The surface this nanobody covers on its target, a YlxR domain-containing protein, consists mainly of two helical stretches and the loop leading into the first.

Target: MSGRTRARACPERTCVGCRERAVKADLLRIVAIKDACVPDPRGTLPGRGAYVHPSPVCLDQAVRRRAFTRALRAPGALDTKALRQHVERTMVAEQATR

Starting nanobody: QVQLVESGGGLVQPGGSLRLSCAASGFTFKYANMNWYRQVPGQGLEWVTSISTEGITAYADSVKGRFTVSRDNPKSTVSLQMNSLKPEDTGVYYCMAKIYTRVRSDHWGQGTQVTVSS

Predicted structure:
């Protein structure tokens, strides 16, 4: 029963920043729209997705490695400003929780 | 080892101002979300303000418009300018660093007393 009923087994993805596997729920899904990385926190946007820990370390690593461009198969460089703003706002909002 | 040292607390009259400072060491400051909390006598720990790694701020409703948080990454400091102080602002103010490295971790300072009284 126990091993076979691991239906709670959460899907895993690889963070494109640190290259470690993590539970998908702990990662932020990213899609490419035009020339930008667009955060997809609900997972509802169509197209190819990439996953990253929503942390400044993993964002910096992904940018340095050009990982978003490769994972999203973008034809050119992607703007990450909106993505970084989303992660930063989320970190602040989590501290403000009531 | 992580160290956070608050300073700038003291006794001030209602309507007065104080500036708190928090000096940080032992970690990569630019990867920390910096926070101020306060302990009001007889109440639990209350979040006051946060400033993200890129400078995005948020404030508790009770302090908006009166308090301003800022950070100086080269000096590894975070500051809290407190204006128009009220007796209900009395408490121990704590600097807290939420560090986003390999393992997310929370680190607390020892606190500095702020007393607003006639």
């Amino acid at each position: 029963m126990s091993g076979r009923t691991r239906a709670r087994a959460c899907p895993e993805r690889t963070c494109v920043g640190c290259r470690e596997r993590a539970v998908k729920a702990d990662l932020l899904r990213i899609v490419a729209i035009k020339d930008a990385c667009v955060p997809d926190p609900r997972g509802t946007l169509p197209g190819r997705g990439a996953y990253v820990h929503p942390s400044p370390v993993c964002l910096d690593q992904a940018v340095r490695r050009r990982a978003f461009t490769r994972a999203l198969r973008a034809p050119g460089a992607l703007d990450t400003k909106a993505l970084r703003q989303h992660v930063e706002r989320t970190m602040v909002a989590e501290q403000a929780t009531r | 080892q992580v160290q956070l040292v608050e300073s700038g607390g003291g006794l001030v009259q209602p309507g007065g101002s104080l500036r708190l400072s928090c000096a940080a060491s032992g970690f990569t400051f630019k990867y920390a979300n910096m926070n101020w909390y306060r302990q009001v006598p007889g109440q639990g720990l209350e979040w006051v303000t946060s400033i993200s790694t890129e400078g995005i701020t948020a404030y508790a409703d009770s302090v908006k418009g009166r308090f301003t948080v800022s950070r100086d990454n080269p000096k590894s400091t975070v500051s809290l300018q407190m204006n128009s102080l009220k007796p209900e602002d009395t408490g121990v103010y704590y600097c807290m660093a939420k560090i986003y490295t390999r393992v997310r971790s929370d680190h607390w300072g020892q606190g500095t007393q702020v007393t607003v009284s006639s």

Numbering runs sequentially along each chain, without an antibody scheme. All structures and binding effects here are computed, and only experiments could confirm them. Each step changes the parent sequence, meaning the best design so far.

Q: Binder Asn33, in CDR1, only grazes target Met91, Val92 and Gln95. True or false: p.Asn33Leu weakens predicted binding.

A: False, it becomes much stronger, and this variant becomes the parent sequence. Leucine settles against Met91 and Gln95, probably suiting this largely nonpolar helix face better than a small polar amide.

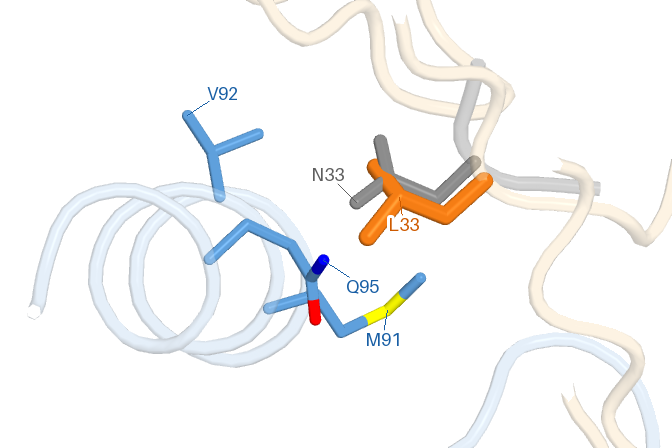
p.Asn33Leu beside target Met91, Val92 and Gln95, with the old side chain gray, the new one orange and target residues blue. Throughout, dashed lines are the polar contacts of just the one model drawn; a bond that most other predictions lack is treated as absent in the text.

Q: Binder Tyr31 (CDR1) lies against target Pro56, Val57 and Asp60, hydrogen-bonding to the last, while Lys98 (CDR3) brushes target Gln95. Is p.Tyr31Val/p.Lys98Ser a predicted gain, loss or neutral?

A: A loss. Ser98 hydrogen-bonds to Gln95, but Val31 reaches only Val57. Losing the ring and hydroxyl may outweigh the new bond, though neither change is tested alone.

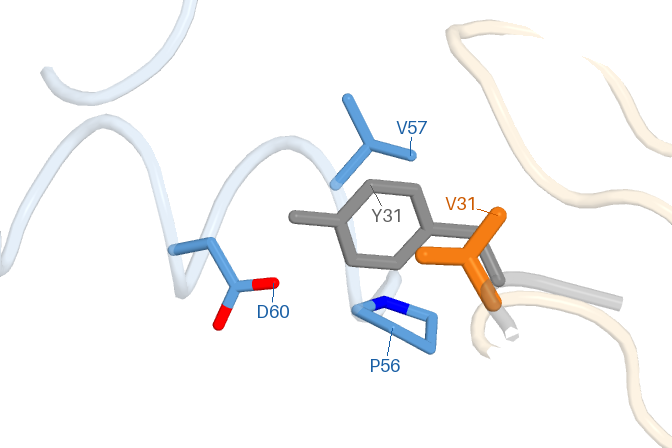
p.Tyr31Val with target Pro56, Val57 and Asp60.

Q: Binder Leu33 rests on target Met91 and Gln95, and Arg104 (CDR3) skims target Pro54. Does p.Leu33Phe/p.Arg104Ser gain or lose predicted affinity?

A: It loses a great deal. Phe33 adds target Val92 to its contacts, Ser104 has no steady partner, and binder Trp47 leaves Gln95. The ring may be too bulky, but the missing arginine could also matter.

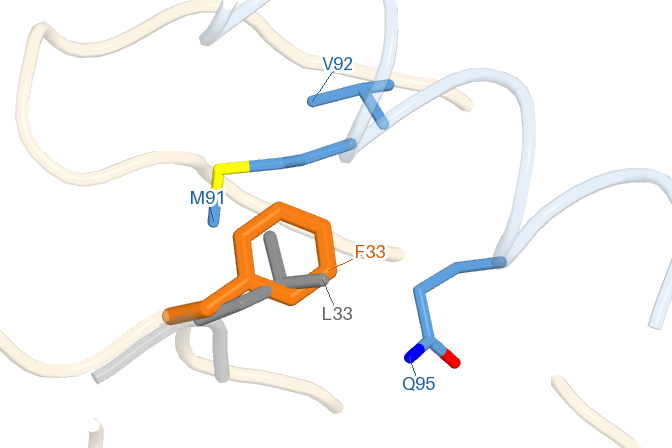
p.Leu33Phe with target Met91, Val92 and Gln95.

Q: Binder Leu33 still meets target Met91 and Gln95, and Thr57 (CDR2) grazes target Val92. Would swapping the parent sequence for p.Leu33Arg/p.Thr57Leu improve predicted binding?

A: No, it is a major setback. The complex cannot be modelled with confidence, so the new contacts are unknown. A charge on that nonpolar patch is a plausible but unproven cause.

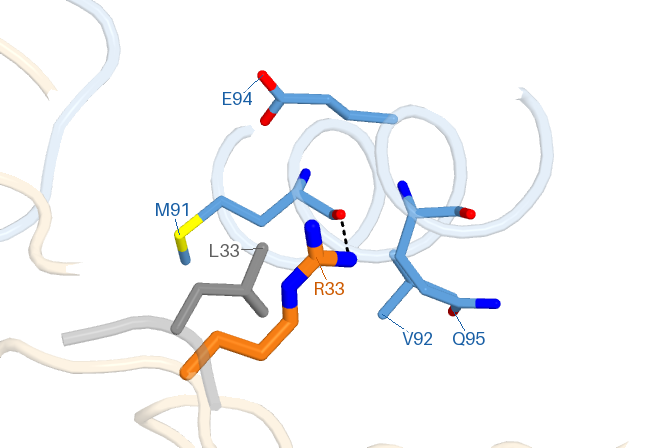
p.Leu33Arg near target Met91, Val92, Glu94 and Gln95.

Q: Binder Val103, in CDR3, has no lasting target contact. After p.Val103Thr, does predicted binding go down?

A: No, it stays about level, and the parent sequence stands. The similarly sized threonine also finds no partner, which may explain the indifference.

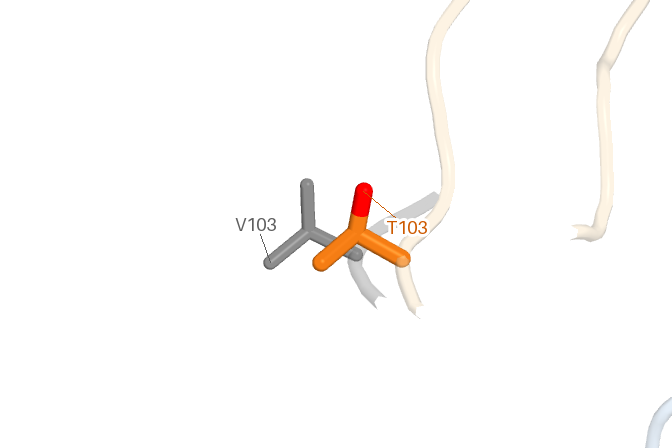
p.Val103Thr, with no target residue close enough to draw.

Q: Binder Arg102, in CDR3, makes glancing contact with target Glu20. In which direction does p.Arg102Gly push predicted binding?

A: It stays roughly put, so the change is not kept. Glycine loses the contact, suggesting that these opposite charges contribute little here.

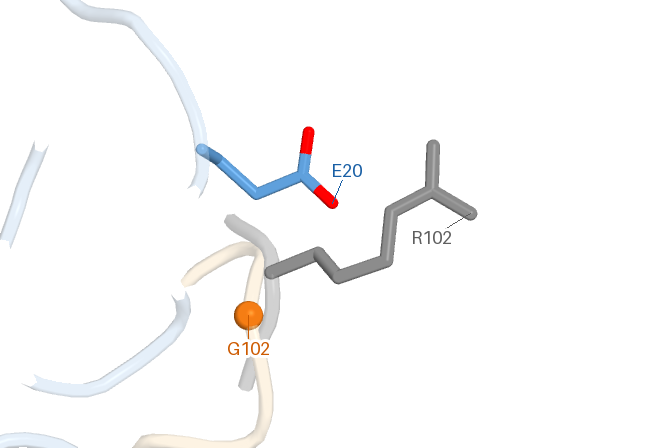
p.Arg102Gly near target Glu20.

Q: Binder Lys98 only just reaches target Gln95. True or false: p.Lys98Gly weakens predicted binding.

A: False, it becomes stronger, and the change is carried forward. Gly98 has no steady target contact and binder Trp47 leaves Gln95, but binder Arg104 now hydrogen-bonds to that glutamine. Removing the lysine may give the arginine room to approach.

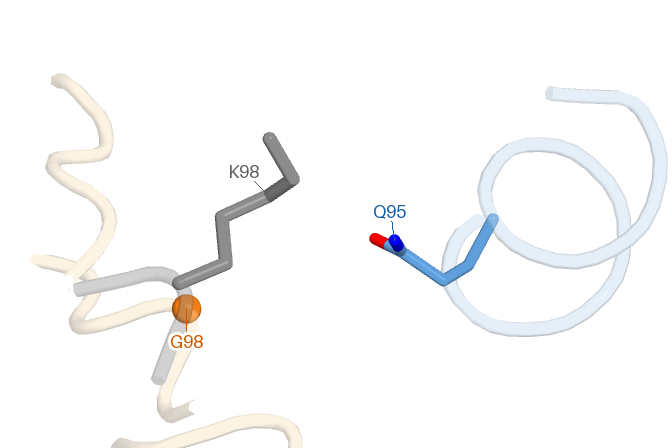
p.Lys98Gly near target Gln95.

Q: Binder Tyr31 covers target Pro56 and Val57 and hydrogen-bonds to target Asp60. Is p.Tyr31Lys a predicted gain, loss or neutral?

A: A large loss. Lysine makes no lasting contact, even with the oppositely charged Asp60. Binder Thr53 also leaves Pro56, and binder Glu54 loses its backbone hydrogen bond to target Glu88, suggesting that the tyrosine helps seat CDR2 too.

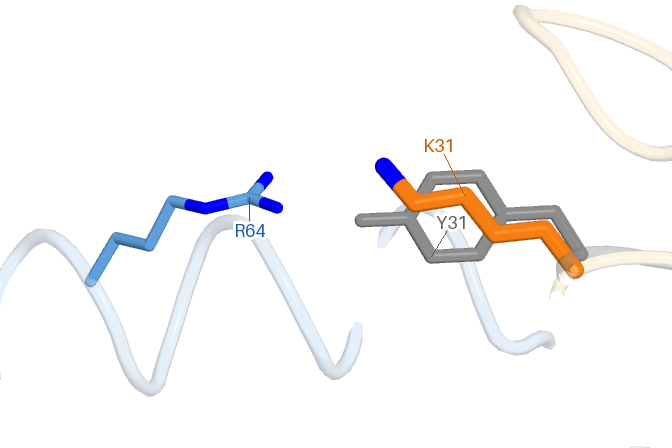
p.Tyr31Lys near target Arg64, with the old binder laid onto the new pose.

Q: In the current parent sequence, binder Leu33 leans on target Gln95. Does p.Leu33Pro gain or lose predicted affinity?

A: It loses heavily. Proline touches target Met91 instead. It is nonpolar too, but its short ring probably fills the space poorly and may strain the CDR1 backbone.

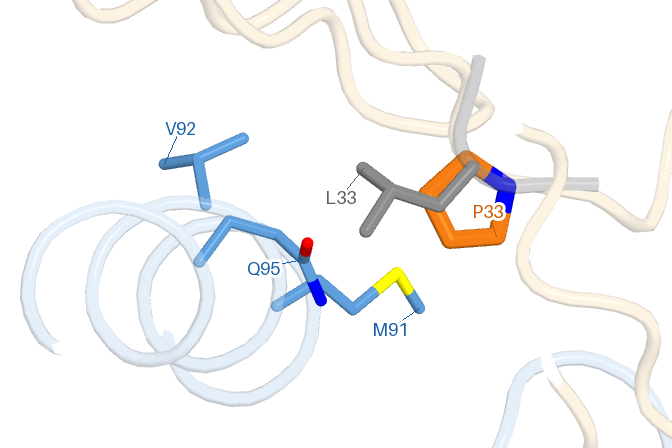
p.Leu33Pro with target Met91, Val92 and Gln95.

Q: Binder Tyr31 holds target Pro56, Val57 and Asp60, while Ile56 (CDR2) lies along target Glu88, Arg89 and Val92. Would adopting p.Tyr31Phe/p.Ile56Lys improve predicted binding?

A: No, it is a severe setback, with no reliable pose to inspect. Position 31 loses its hydroxyl and a positive charge may be repelled by Arg89, but their shares cannot be separated.

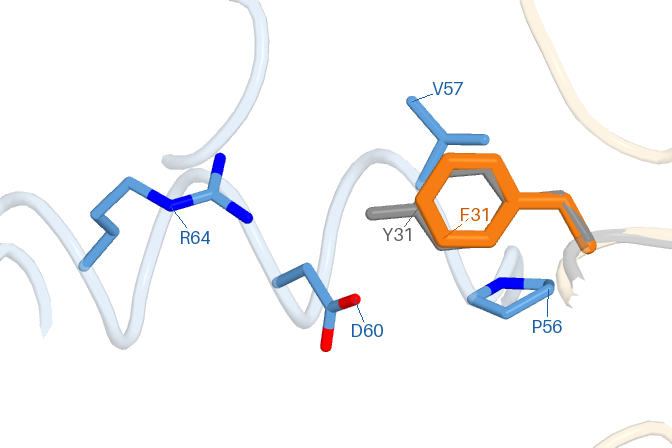
p.Tyr31Phe near target Pro56, Val57, Asp60 and Arg64, with the variant laid onto the parent's pose.

Q: Binder Thr57 sits at the fringe, brushing target Val92. After p.Thr57Asn, does predicted binding go down?

A: No, it holds about level, and the parent sequence stays. Asparagine touches Val92 just as lightly, so either small polar residue seems acceptable.

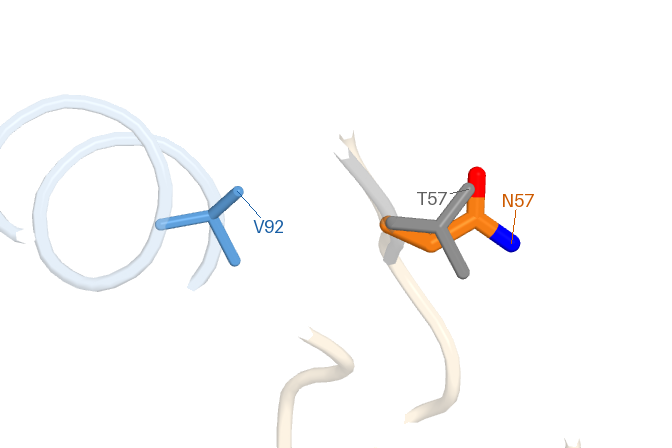
p.Thr57Asn near target Val92.

Q: Binder Tyr31 hydrogen-bonds to target Asp60 beside Pro56 and Val57, and binder Arg104 hydrogen-bonds to target Gln95. Which way does p.Tyr31Phe/p.Arg104Lys push predicted binding?

A: Downward. Phe31 keeps the packing but lacks the hydroxyl to bond with Asp60, and Lys104 only grazes Gln95. Ring and charge both survive, so the lost hydrogen bonds are the likely cost, in unknown proportion.

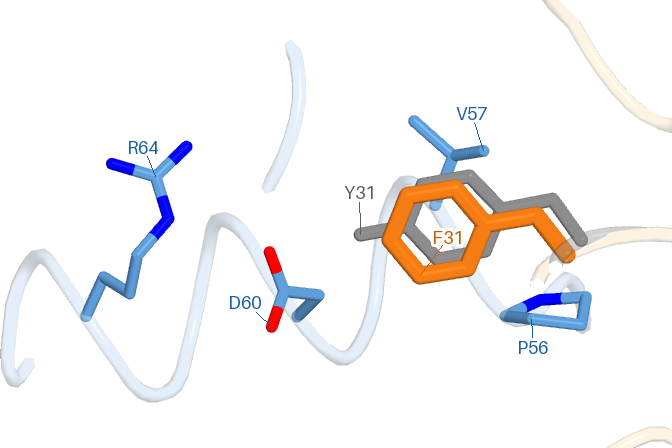
p.Tyr31Phe with target Pro56, Val57, Asp60 and Arg64.

Q: In the binder's CDR2, Ser50 skims target Gln95, and Ser52 nestles against target Glu88 with a hydrogen bond. True or false: p.Ser50Arg/p.Ser52Gly weakens predicted binding.

A: True, it becomes much weaker. Arg50 meets target Val92, Gly52 hardly reaches Glu88, and binder Tyr37 loses its hydrogen bond to Gln95. New contacts, including a salt bridge from binder Lys30 to target Asp60, apparently fail to compensate. Either added bulk or the missing hydroxyl could be responsible.

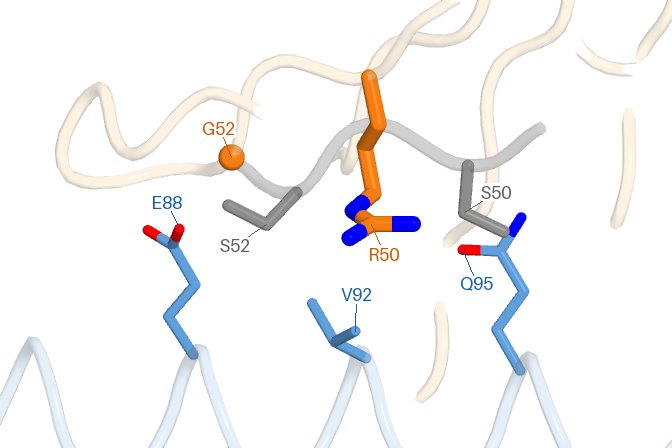
p.Ser50Arg/p.Ser52Gly with target Glu88, Val92 and Gln95.

Q: Binder Tyr100, in CDR3, spans target Ser55, Pro56 and Met91. Is p.Tyr100Glu a predicted gain, loss or neutral?

A: A loss. Glutamate retains only a light touch on Ser55. A charged side chain seems a poor substitute for a broad ring between proline and methionine.

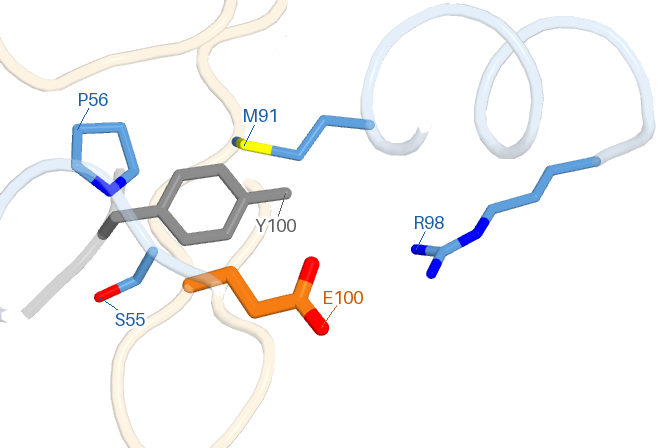
p.Tyr100Glu with target Ser55, Pro56, Met91 and Arg98.

Q: Binder Ile56 contacts target Glu88, Arg89 and Val92, while binder Val103 has no steady partner. Does p.Ile56Val/p.Val103Thr gain or lose predicted affinity?

A: It gains, and both changes enter the parent sequence. Val56 keeps Arg89 and Val92 but releases Glu88, binder Ser52 now meets target Met91, and Thr103 remains free. Since p.Val103Thr alone was neutral in an earlier parent, the smaller Val56 is the likelier contributor, perhaps letting CDR2 sit closer.

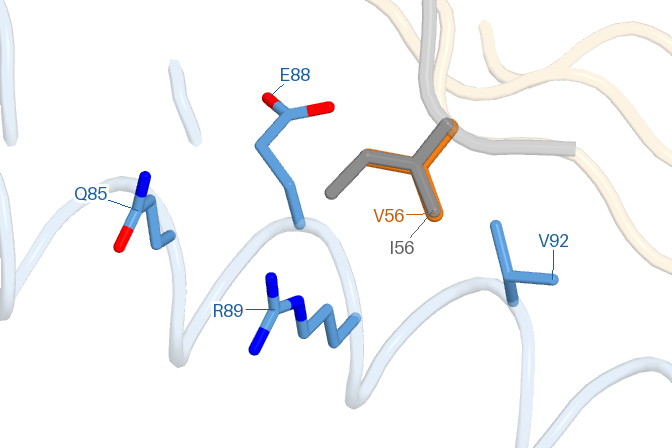
p.Ile56Val with target Gln85, Glu88, Arg89 and Val92.

Q: Binder Asn35 (CDR1) rests against target Gln95, to which binder Arg104 hydrogen-bonds while lying near the like-charged target Arg98. Would switching to p.Asn35Tyr/p.Arg104Gln improve predicted binding?

A: No, it is a large setback, and no trustworthy pose emerges. Tyrosine might crowd Gln95, or glutamine might fail to replace arginine's bond, but neither idea can be checked here.

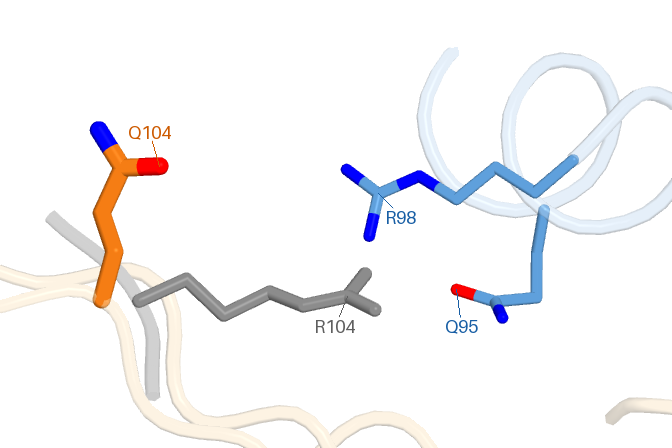
p.Arg104Gln near target Gln95 and Arg98, with the variant laid onto the parent's pose.

The best design overall is p.Asn33Leu/p.Ile56Val/p.Lys98Gly/p.Val103Thr, which has a confidently modelled interface and is predicted to bind far better than the start.

Final nanobody: QVQLVESGGGLVQPGGSLRLSCAASGFTFKYALMNWYRQVPGQGLEWVTSISTEGVTAYADSVKGRFTVSRDNPKSTVSLQMNSLKPEDTGVYYCMAGIYTRTRSDHWGQGTQVTVSS

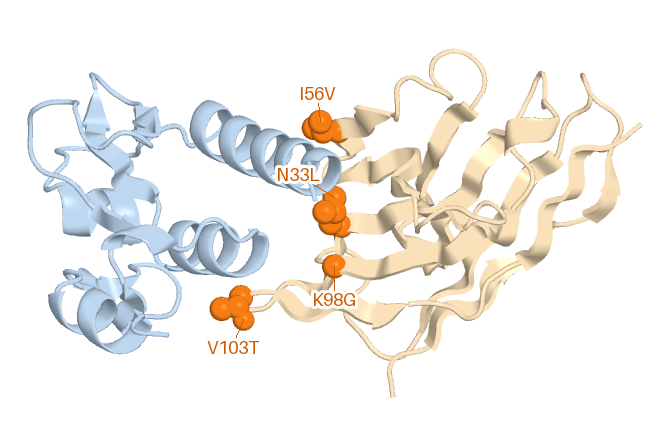
The final complex, with the target pale blue, the binder pale orange and side chains that differ from the start as orange spheres.

Against this target, the predictions favor tyrosines at binder positions 31 and 100, the first covering target Pro56 and Val57 while bonding to Asp60, the second bridging Pro56 and Met91. Along the target's later helix, they favor medium or small aliphatic side chains: leucine at binder position 33 against Met91 and Gln95, and valine at 56 against Arg89 and Val92.

Polar partners complete the modelled interface. Binder Ser52, Thr53 and Glu54 hydrogen-bond to target Glu88, and binder Tyr37 and Arg104 to target Gln95, with glycine at binder position 98 apparently leaving room. Binder positions 57, 102 and 103 tolerate the substitutions tried.

The predictions disfavor charged replacements for Tyr31 or Tyr100, and proline at 33. Less certainly, because these changes come in pairs, they argue against bulkier residues at 33, 35 or 50, lysine at 56, and giving up the hydrogen bonds to target Asp60, Glu88 or Gln95.